# Fitting a nanobody to a fern dirigent protein

How can a binder cover a surface where greasy and polar side chains lie side by side? This site on a dirigent protein from Adiantum capillus-veneris mixes aromatic and aliphatic groups with glutamine, threonine and glutamate, spread over strands and loops. Burying hydrocarbon is generally favorable, but a polar group taken out of water needs a new partner.

Target sequence: MPTSLEYYVHVGFALPSLGTLIAPIDSSGSTGTFGQTQLFAFNVTEGADPTSYSLGSMRGYTVQASSTADFHGVEVEVLTYDDGSLNGTISLQGLINAGTNEIAIVGGTGDFRSARGYAIITFLNSTATVALYHHQLFFL

Starting nanobody sequence: QVQLVESGGGLVQPGGRLRLSCAASGFDIGYNPVQWYRQSPGTERELVAAIYRDDSNTDYGDSVKGRFTISRDNAKTTVYLEMNSLKPEDTATYYCSAFGYLLQYWGRGTQVTVSS

Predicted structure:
């Protein structure tokens, strides 16, 4: 297993890439997003160009769980990864907000069994309908 | 602190017009999509309009195409919905929504009532 990986995540904000599964529990006041759940499935590529080698897909959900104005949520996802040399899944989760985020690598399957570490998630740019995020994974 | 505040709703006659505003604070709405939704009692929220990072790239619900226009100010802190040729069917609470990363944020809504 490598010491690090990097890849590019192509985030669409509408179906079929992302959609609201659960509306907020309480839509009033400053907590108006509490409990809201988004489902997603994003394409993942080796390079920033969307026509770059497809590594797989990232599937998961977010749950907004802020009780105050900090507006944090929890992200949970599984990355299906195949670069022709390494094949398996990587499981990630963590607390997120609107900025640059770090989430934990909590496991994996195939070539990534017993994976542990962290990922740094950075916004790069966007096209008309897709935002591009860079993931840097660091394995312990 | 992330906050979205809608304003500009009210009572208007059919054929009239309104301009809704959505003011954002606590995050940058210039990079992620900003959307207007509406909801009448007993219905699901429906997408009305969306504006993406490129302000010329917009989407509209079929029932409002040609009548509504979404735009963003130069400072990218406020998004507008210009509503023209209003119909009784446009009566709803209008909500502003924006994404900060993978989290969707909502305002409290502003009421639009179209009746004679």
């Amino acid at each position: 297993m490598p010491t690090s990986l990097e890849y590019y995540v192509h985030v669409g904000f509408a179906l079929p890439s992302l959609g609201t599964l659960i509306a907020p529990i309480d839509s009033s006041g400053s907590t108006g997003t509490f409990g809201q759940t988004q489902l997603f499935a994003f394409n993942v590529t080796e390079g920033a160009d969307p026509t770059s080698y497809s590594l797989g897909s990232m599937r998961g959900y977010t749950v907004q769980a802020s009780s105050t104005a900090d507006f944090h949520g929890v992200e949970v996802e599984v990355l299906t990864y195949d670069d022709g040399s390494l094949n398996g899944t990587i499981s990630l989760q963590g607390l997120i907000n609107a900025g640059t985020n770090e989430i934990a690598i909590v496991g994996g399957t195939g070539d990534f069994r017993s994976a542990r570490g962290y990922a740094i998630i950075t916004f790069l740019n966007s096209t008309a309908t897709v935002a591009l995020y860079h993931h840097q994974l660091f394995f312990l | 602190q992330v906050q979205l505040v809608e304003s500009g709703g009210g009572l208007v006659q059919p054929g009239g017009r309104l301009r809704l505003s959505c003011a954002a604070s606590g995050f940058d709405i210039g990079y992620n999509p900003v959307q207007w939704y509406r909801q009448s009692p007993g219905t699901e929220r429906e997408l009305v309009a969306a504006i993406y990072r490129d302000d010329s790239n917009t989407d509209y619900g079929d029932s409002v195409k040609g009548r509504f226009t979404i735009s963003r100010d130069n400072a990218k802190t406020t998004v507008y919905l210009e509503m023209n040729s209003l119909k009784p069917e446009d009566t709803a609470t209008y909500y502003c929504s924006a994404f900060g990363y993978l989290l969707q944020y909502w305002g409290r809504g502003t009421q639009v009532t179209v009746s004679s």

All structures and outcomes here are computed predictions, and none comes from an experiment. Numbering is sequential along each chain and follows no antibody scheme. Each variant is made from the running best and compared with it.

## F99W

What does a larger aromatic ring do at this CDR3 position?

Result: The variant is superior by the score and becomes the running best. Binder Trp99 keeps the phenylalanine's contacts with target Phe13 and Leu18 and also reaches Gln38. The broader ring probably covers this patch better, though nearby hydrogen bonds also rearrange.

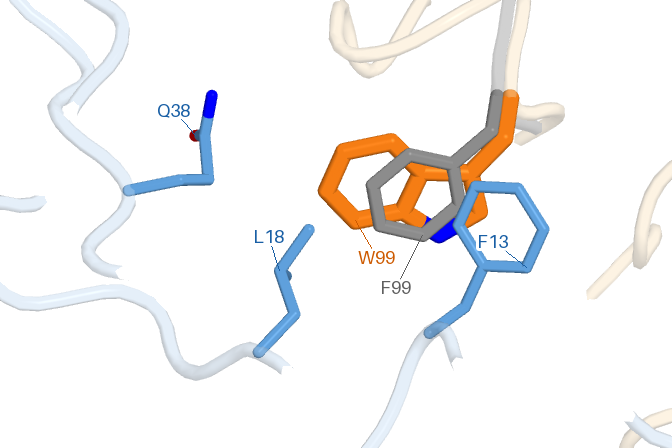
F99W is shown with the old side chain gray, the new one orange, and target Phe13, Leu18 and Gln38 blue. Dashes in these pictures mark polar contacts in a single prediction; the text counts only contacts that most of the models share.

## L103P

How does proline fare in place of this CDR3 leucine?

Result: By the score, it is far inferior. Binder Leu103 lies against target Gln64, His72, Gly73, Ile96 and Asn97, whereas the proline variant cannot be placed reliably. Proline shortens the side chain's reach and constrains the backbone, and either could disrupt the fit.

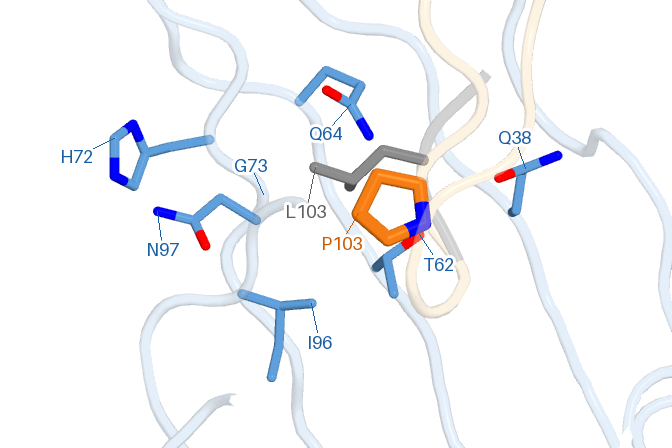
L103P is shown with target residues including Gln64, His72 and Ile96.

## Y31T

What follows when this CDR1 tyrosine becomes threonine?

Result: The variant is inferior by the score. Binder Tyr31 rests on target Phe123, and its backbone hydrogen-bonds to target Ser126. Threonine only grazes that serine and seems too short to reach the phenylalanine.

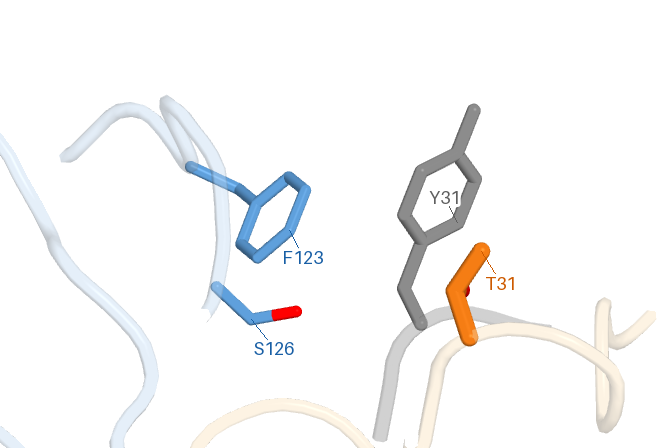
Y31T appears beside target Phe123 and Ser126.

## L102S

How does a small, polar serine compare with this CDR3 leucine?

Result: Serine is far inferior by the score. Binder Leu102 nestles among target Val11, Phe40, Phe42 and Thr62. Serine hydrogen-bonds to target Thr62 and Glu75 but retains packing only with Phe40, and the binder shifts. The polar bonds apparently cannot repay the lost hydrophobic burial.

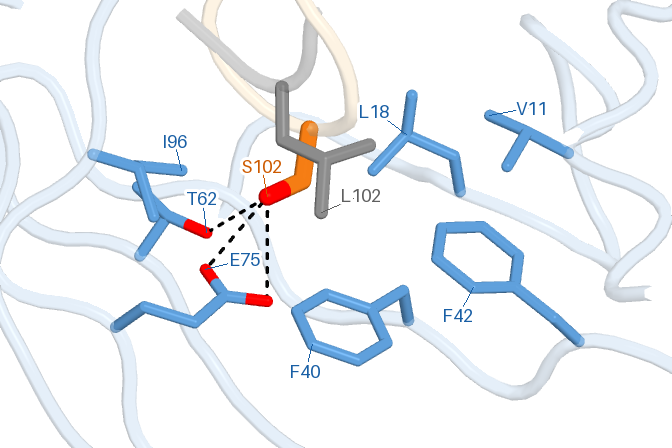
L102S is shown among target Val11, Phe40, Phe42, Thr62 and Glu75.

## Y101R

What happens when this CDR3 tyrosine gives way to a positive charge?

Result: The outcome is far inferior by the score. Binder Tyr101 hydrogen-bonds to target Glu75 and contacts Ile96, Asn101, Ile121 and Tyr133. Arginine keeps much of that packing and forms salt bridges with target Glu75 and Glu77, but binder Trp99 loses target Phe13 and Leu18. That loss and the cost of burying charge may outweigh the bridges.

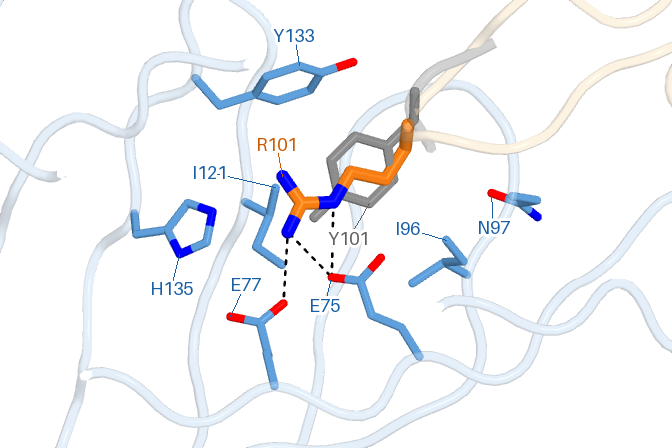
Y101R appears with target Glu75, Glu77, Ile96 and Tyr133.

## G100D, L103H and Y105L

How do these three CDR3 mutations fare together?

Result: The combination is far inferior by the score. Binder Asp100 meets target Phe71, where glycine only brushed Asn97 and Ala98. Binder His103 leaves target Ile96 for Gln36 and Gln38, and binder Leu105 trades target Phe71 and Ala98 for Thr33. The whole binder moves, and no single mutation can be blamed.

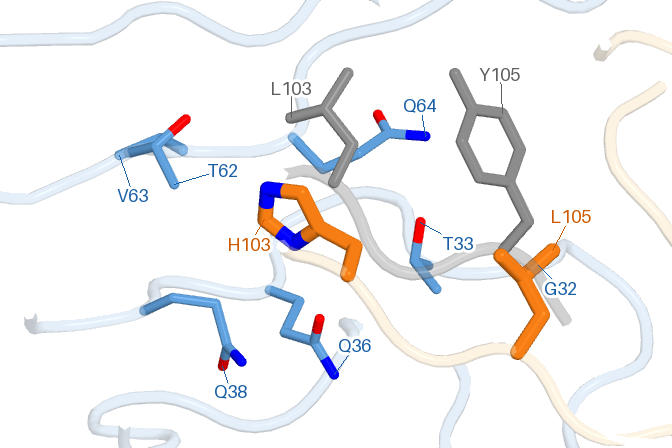
L103H and Y105L are shown with target Thr33, Gln36, Gln38 and Gln64.

## Y101F

What is the effect of removing this CDR3 tyrosine's hydroxyl?

Result: The score rates the variant far inferior, and no dependable binding arrangement emerges. Phenylalanine cannot make binder Tyr101's hydrogen bond to target Glu75. Taken with the arginine result, this suggests that the site prefers a neutral ring with a polar tip.

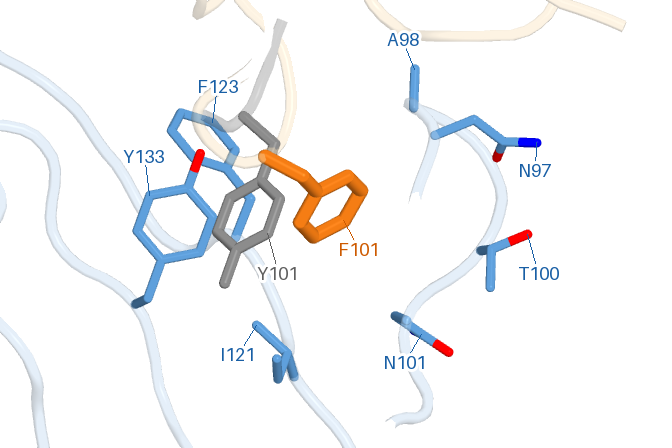
Y101F appears near target Asn101, Ile121, Phe123 and Tyr133.

## L102Y

How does tyrosine do in place of this CDR3 leucine?

Result: It proves far inferior by the score. The variant has no trustworthy placement, so its contacts are unknown. The ring may be too bulky for the space leucine fills between target Val11, Phe40 and Phe42.

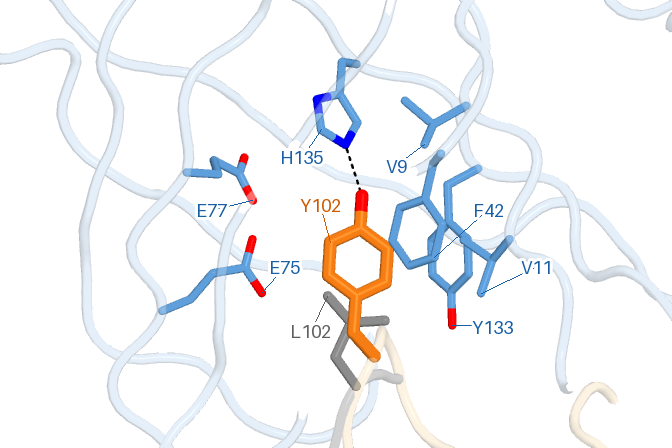
L102Y is shown with target Val11, Phe42, Glu75 and Tyr133.

## G100S

What does adding a small side chain at this CDR3 glycine do?

Result: The score is about level, and glycine stays. Binder Ser100 rests on target Ala98, which glycine hardly reaches, while binder Tyr31 loses target Phe123 and Ser126. Gains and losses may cancel.

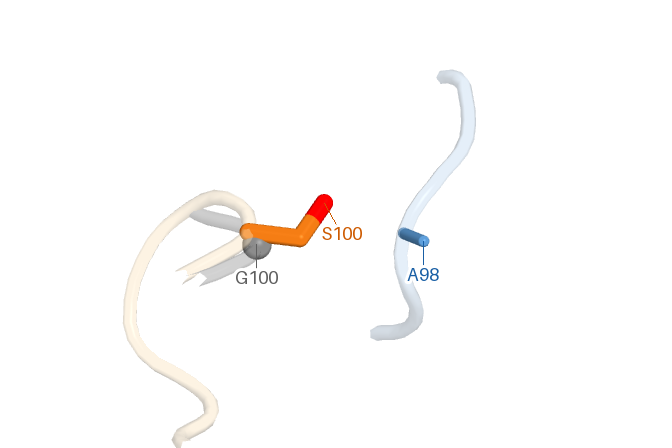
G100S appears beside target Ala98.

## L102F

How does a purely hydrophobic ring compare with this CDR3 leucine?

Result: Phenylalanine is far inferior by the score. Leucine's fit against target Val11, Phe40 and Phe42 gives way to an uncertain placement. Since both aromatic replacements fare poorly, size or shape is a likelier cause than tyrosine's hydroxyl.

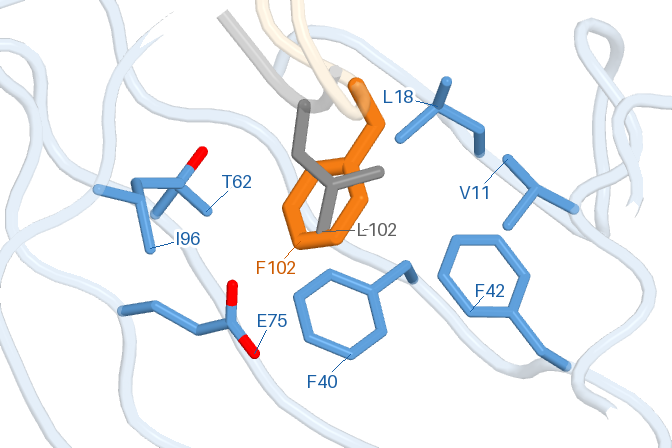
L102F is shown among target Val11, Leu18, Phe40 and Phe42.

## Y52G

What happens when this CDR2 side chain is removed?

Result: The variant is superior by the score, so Y52G joins F99W in the running best. Binder Tyr52 leans on target Ala128 and Thr129, whereas glycine scarcely touches that loop. However, binder Pro33 now meets target Ser126, binder Ala50 meets target Ala128, and binder Arg53 hydrogen-bonds to the backbone of target Leu124. Removing bulk probably lets these neighbors settle closer.

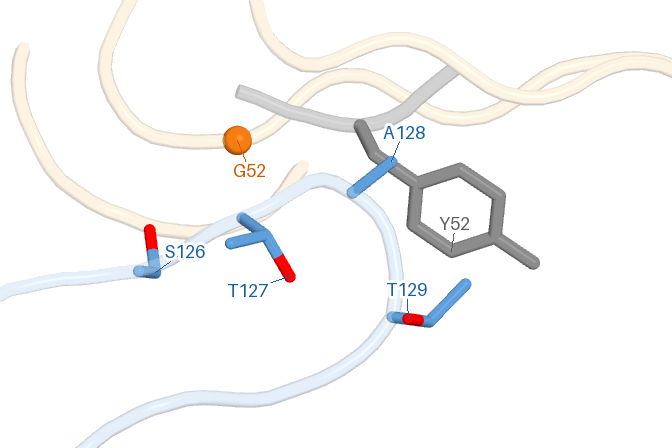
Y52G appears with target Ser126, Thr127, Ala128 and Thr129.

## L102Q

How does glutamine fare in place of this CDR3 leucine?

Result: By the score, it is inferior. Binder Gln102 keeps target Phe40 and Phe42 and hydrogen-bonds to Glu75, but loses Val11 and Thr62. It preserves more of leucine's packing than serine does, which may explain the milder setback.

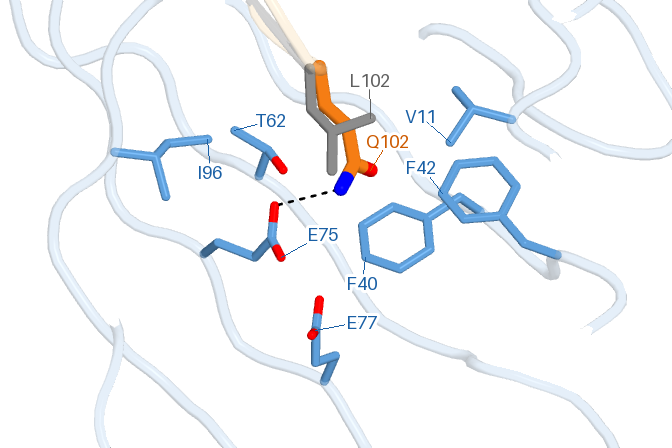
L102Q is shown with target Phe40, Phe42, Thr62 and Glu75.

## P33Q

What comes of exchanging this CDR1 proline for glutamine?

Result: The score is essentially unchanged, and the running best stands. Binder Gln33 keeps proline's contact with target Phe13 and swaps Ser126 for Ala128, hydrogen-bonding to its backbone. Binder Tyr31 loses target Phe123, possibly offsetting the new bond.

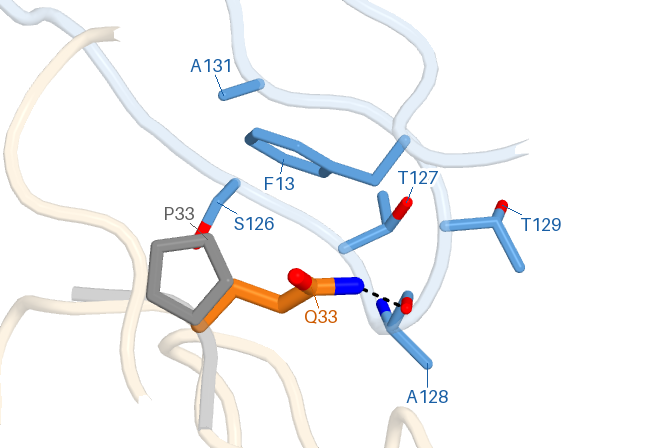
P33Q appears near target Phe13, Ser126 and Ala128.

## Y105N

How does a small amide compare with this CDR3 tyrosine?

Result: The two are about equal by the score, and tyrosine is retained. Binder Tyr105 lies on target Phe71, while asparagine only skims Thr31, Thr33 and Phe71. That ring contact seems to contribute little.

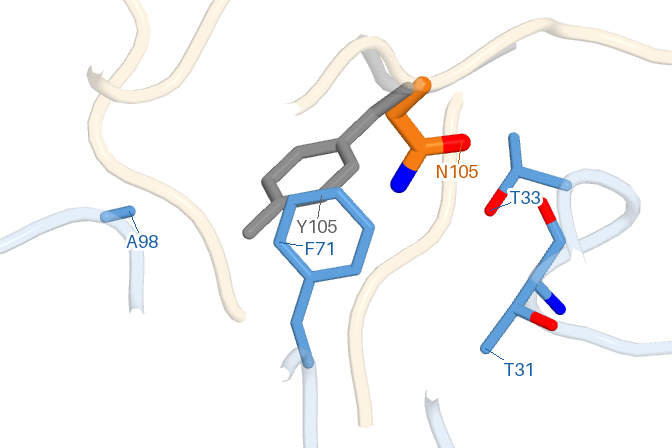
Y105N is shown with target Thr31, Thr33, Phe71 and Ala98.

## L103D

What does a negative charge do at this CDR3 position?

Result: It leaves the variant far inferior by the score. Of leucine's broad contact with the target, including Gln64, Phe71 and Ile96, aspartate keeps only Phe71. Binder Leu102 also loses its backbone hydrogen bonds to target Gln38 and Thr62. A carboxylate is probably costly to bury here without a positive partner.

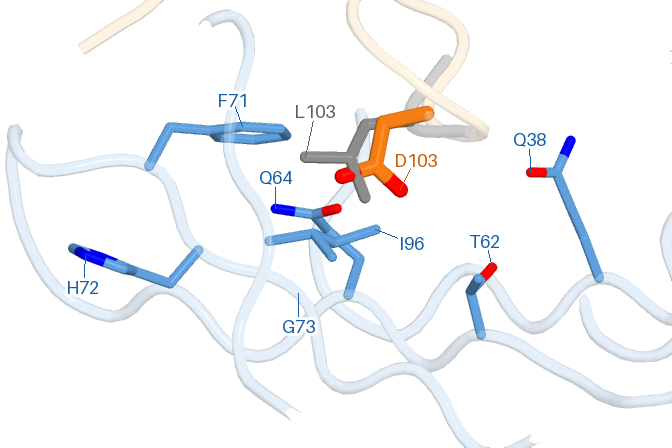
L103D appears among target Gln64, Phe71, His72 and Ile96.

## P33Q, R53N and N57S

How does the CDR1 glutamine fare alongside two CDR2 mutations?

Result: This variant is superior by the score, and all three mutations enter the running best. Binder Gln33 and Ser57 each gain a hydrogen bond to the backbone of target Ala128. Binder Asn53 gives up arginine's bond to target Leu124, but contacts Phe123 and stays bonded to Ser126. P33Q alone makes little difference, so the gain appears to need one or both CDR2 mutations, perhaps together with it.

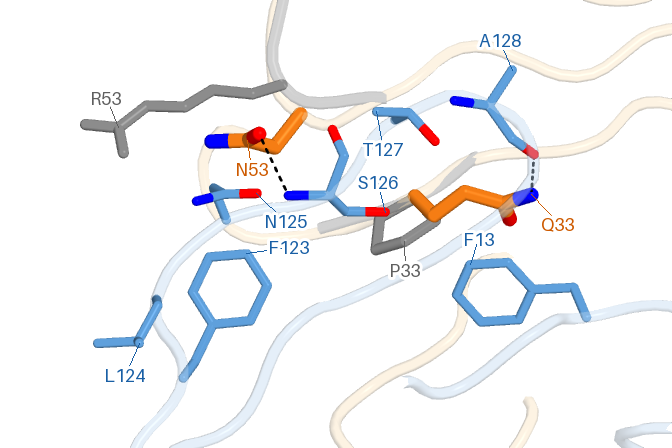
R53N and P33Q are shown with target Phe13, Phe123, Ser126 and Ala128.

## G52L

What happens when leucine replaces this CDR2 glycine?

Result: The score marks it as far inferior. Binder Leu52 presses on target Ala128 and Thr129, in a loop that glycine only grazes. The binder shifts, and its Gln33 and Ala50 lose target Ala128. As with tyrosine, bulk here seems to hold the neighbors away.

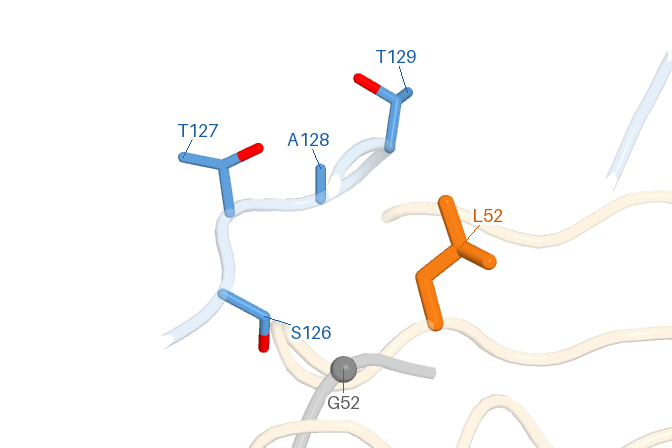
G52L appears beside target Ser126, Thr127, Ala128 and Thr129.

## Y31K, G100F and L103F

How does a lysine in CDR1 combine with two phenylalanines in CDR3?

Result: Together they are far inferior by the score. Binder Lys31 nearly loses tyrosine's contact with target Phe123. Binder Phe100 gains packing with target Phe71 and Ala98, while binder Phe103 spreads toward target Gln36 and Gln38 and leaves Ile96. Crowding in CDR3 is plausible, but the three effects cannot be separated.

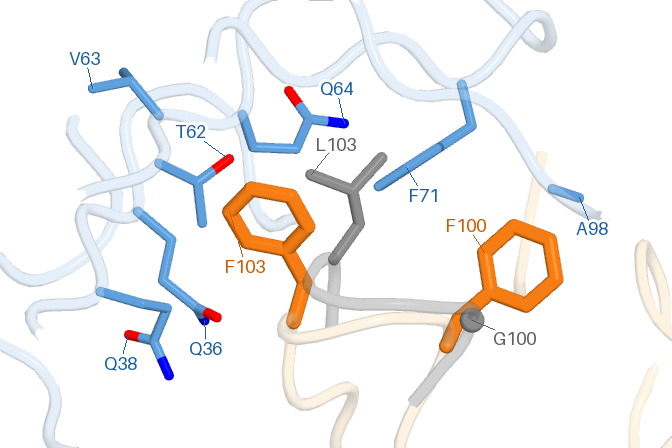
L103F and G100F are shown with target Gln36, Gln38, Phe71 and Ala98.

## The overall best and what the target favors

The overall best carries P33Q, Y52G, R53N, N57S and F99W. It is far superior to the start by the score, and its interface is predicted with confidence.

Final sequence: QVQLVESGGGLVQPGGRLRLSCAASGFDIGYNQVQWYRQSPGTERELVAAIGNDDSSTDYGDSVKGRFTISRDNAKTTVYLEMNSLKPEDTATYYCSAWGYLLQYWGRGTQVTVSS

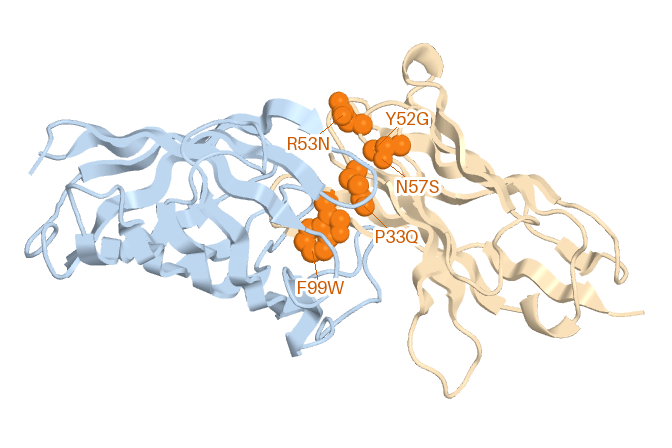
The final complex shows the target in pale blue, the binder in pale orange, and the side chains changed from the start as orange spheres.

The predictions favor an interface carried by the binder's CDR3. Binder Trp99 supplies a broad ring over target Phe13 and Leu18, and binder Tyr101 combines aromatic packing with a hydroxyl for target Glu75. Binder positions 102 and 103 favor medium-sized aliphatic side chains, with leucine outperforming every replacement tried. The binder tolerates serine at 100 and asparagine at 105.

Along target Phe123 to Thr129, the predictions favor a close approach, with tyrosine at binder position 31, glycine at 52, and a set of neutral polar side chains at 33, 53 and 57 that bond to the target backbone. They disfavor bulk at binder position 52, arginine or phenylalanine at 101, rings or polar groups at 102, and proline or aspartate at 103. An added hydrogen bond or salt bridge is not expected to strengthen binding when it costs the central hydrophobic packing.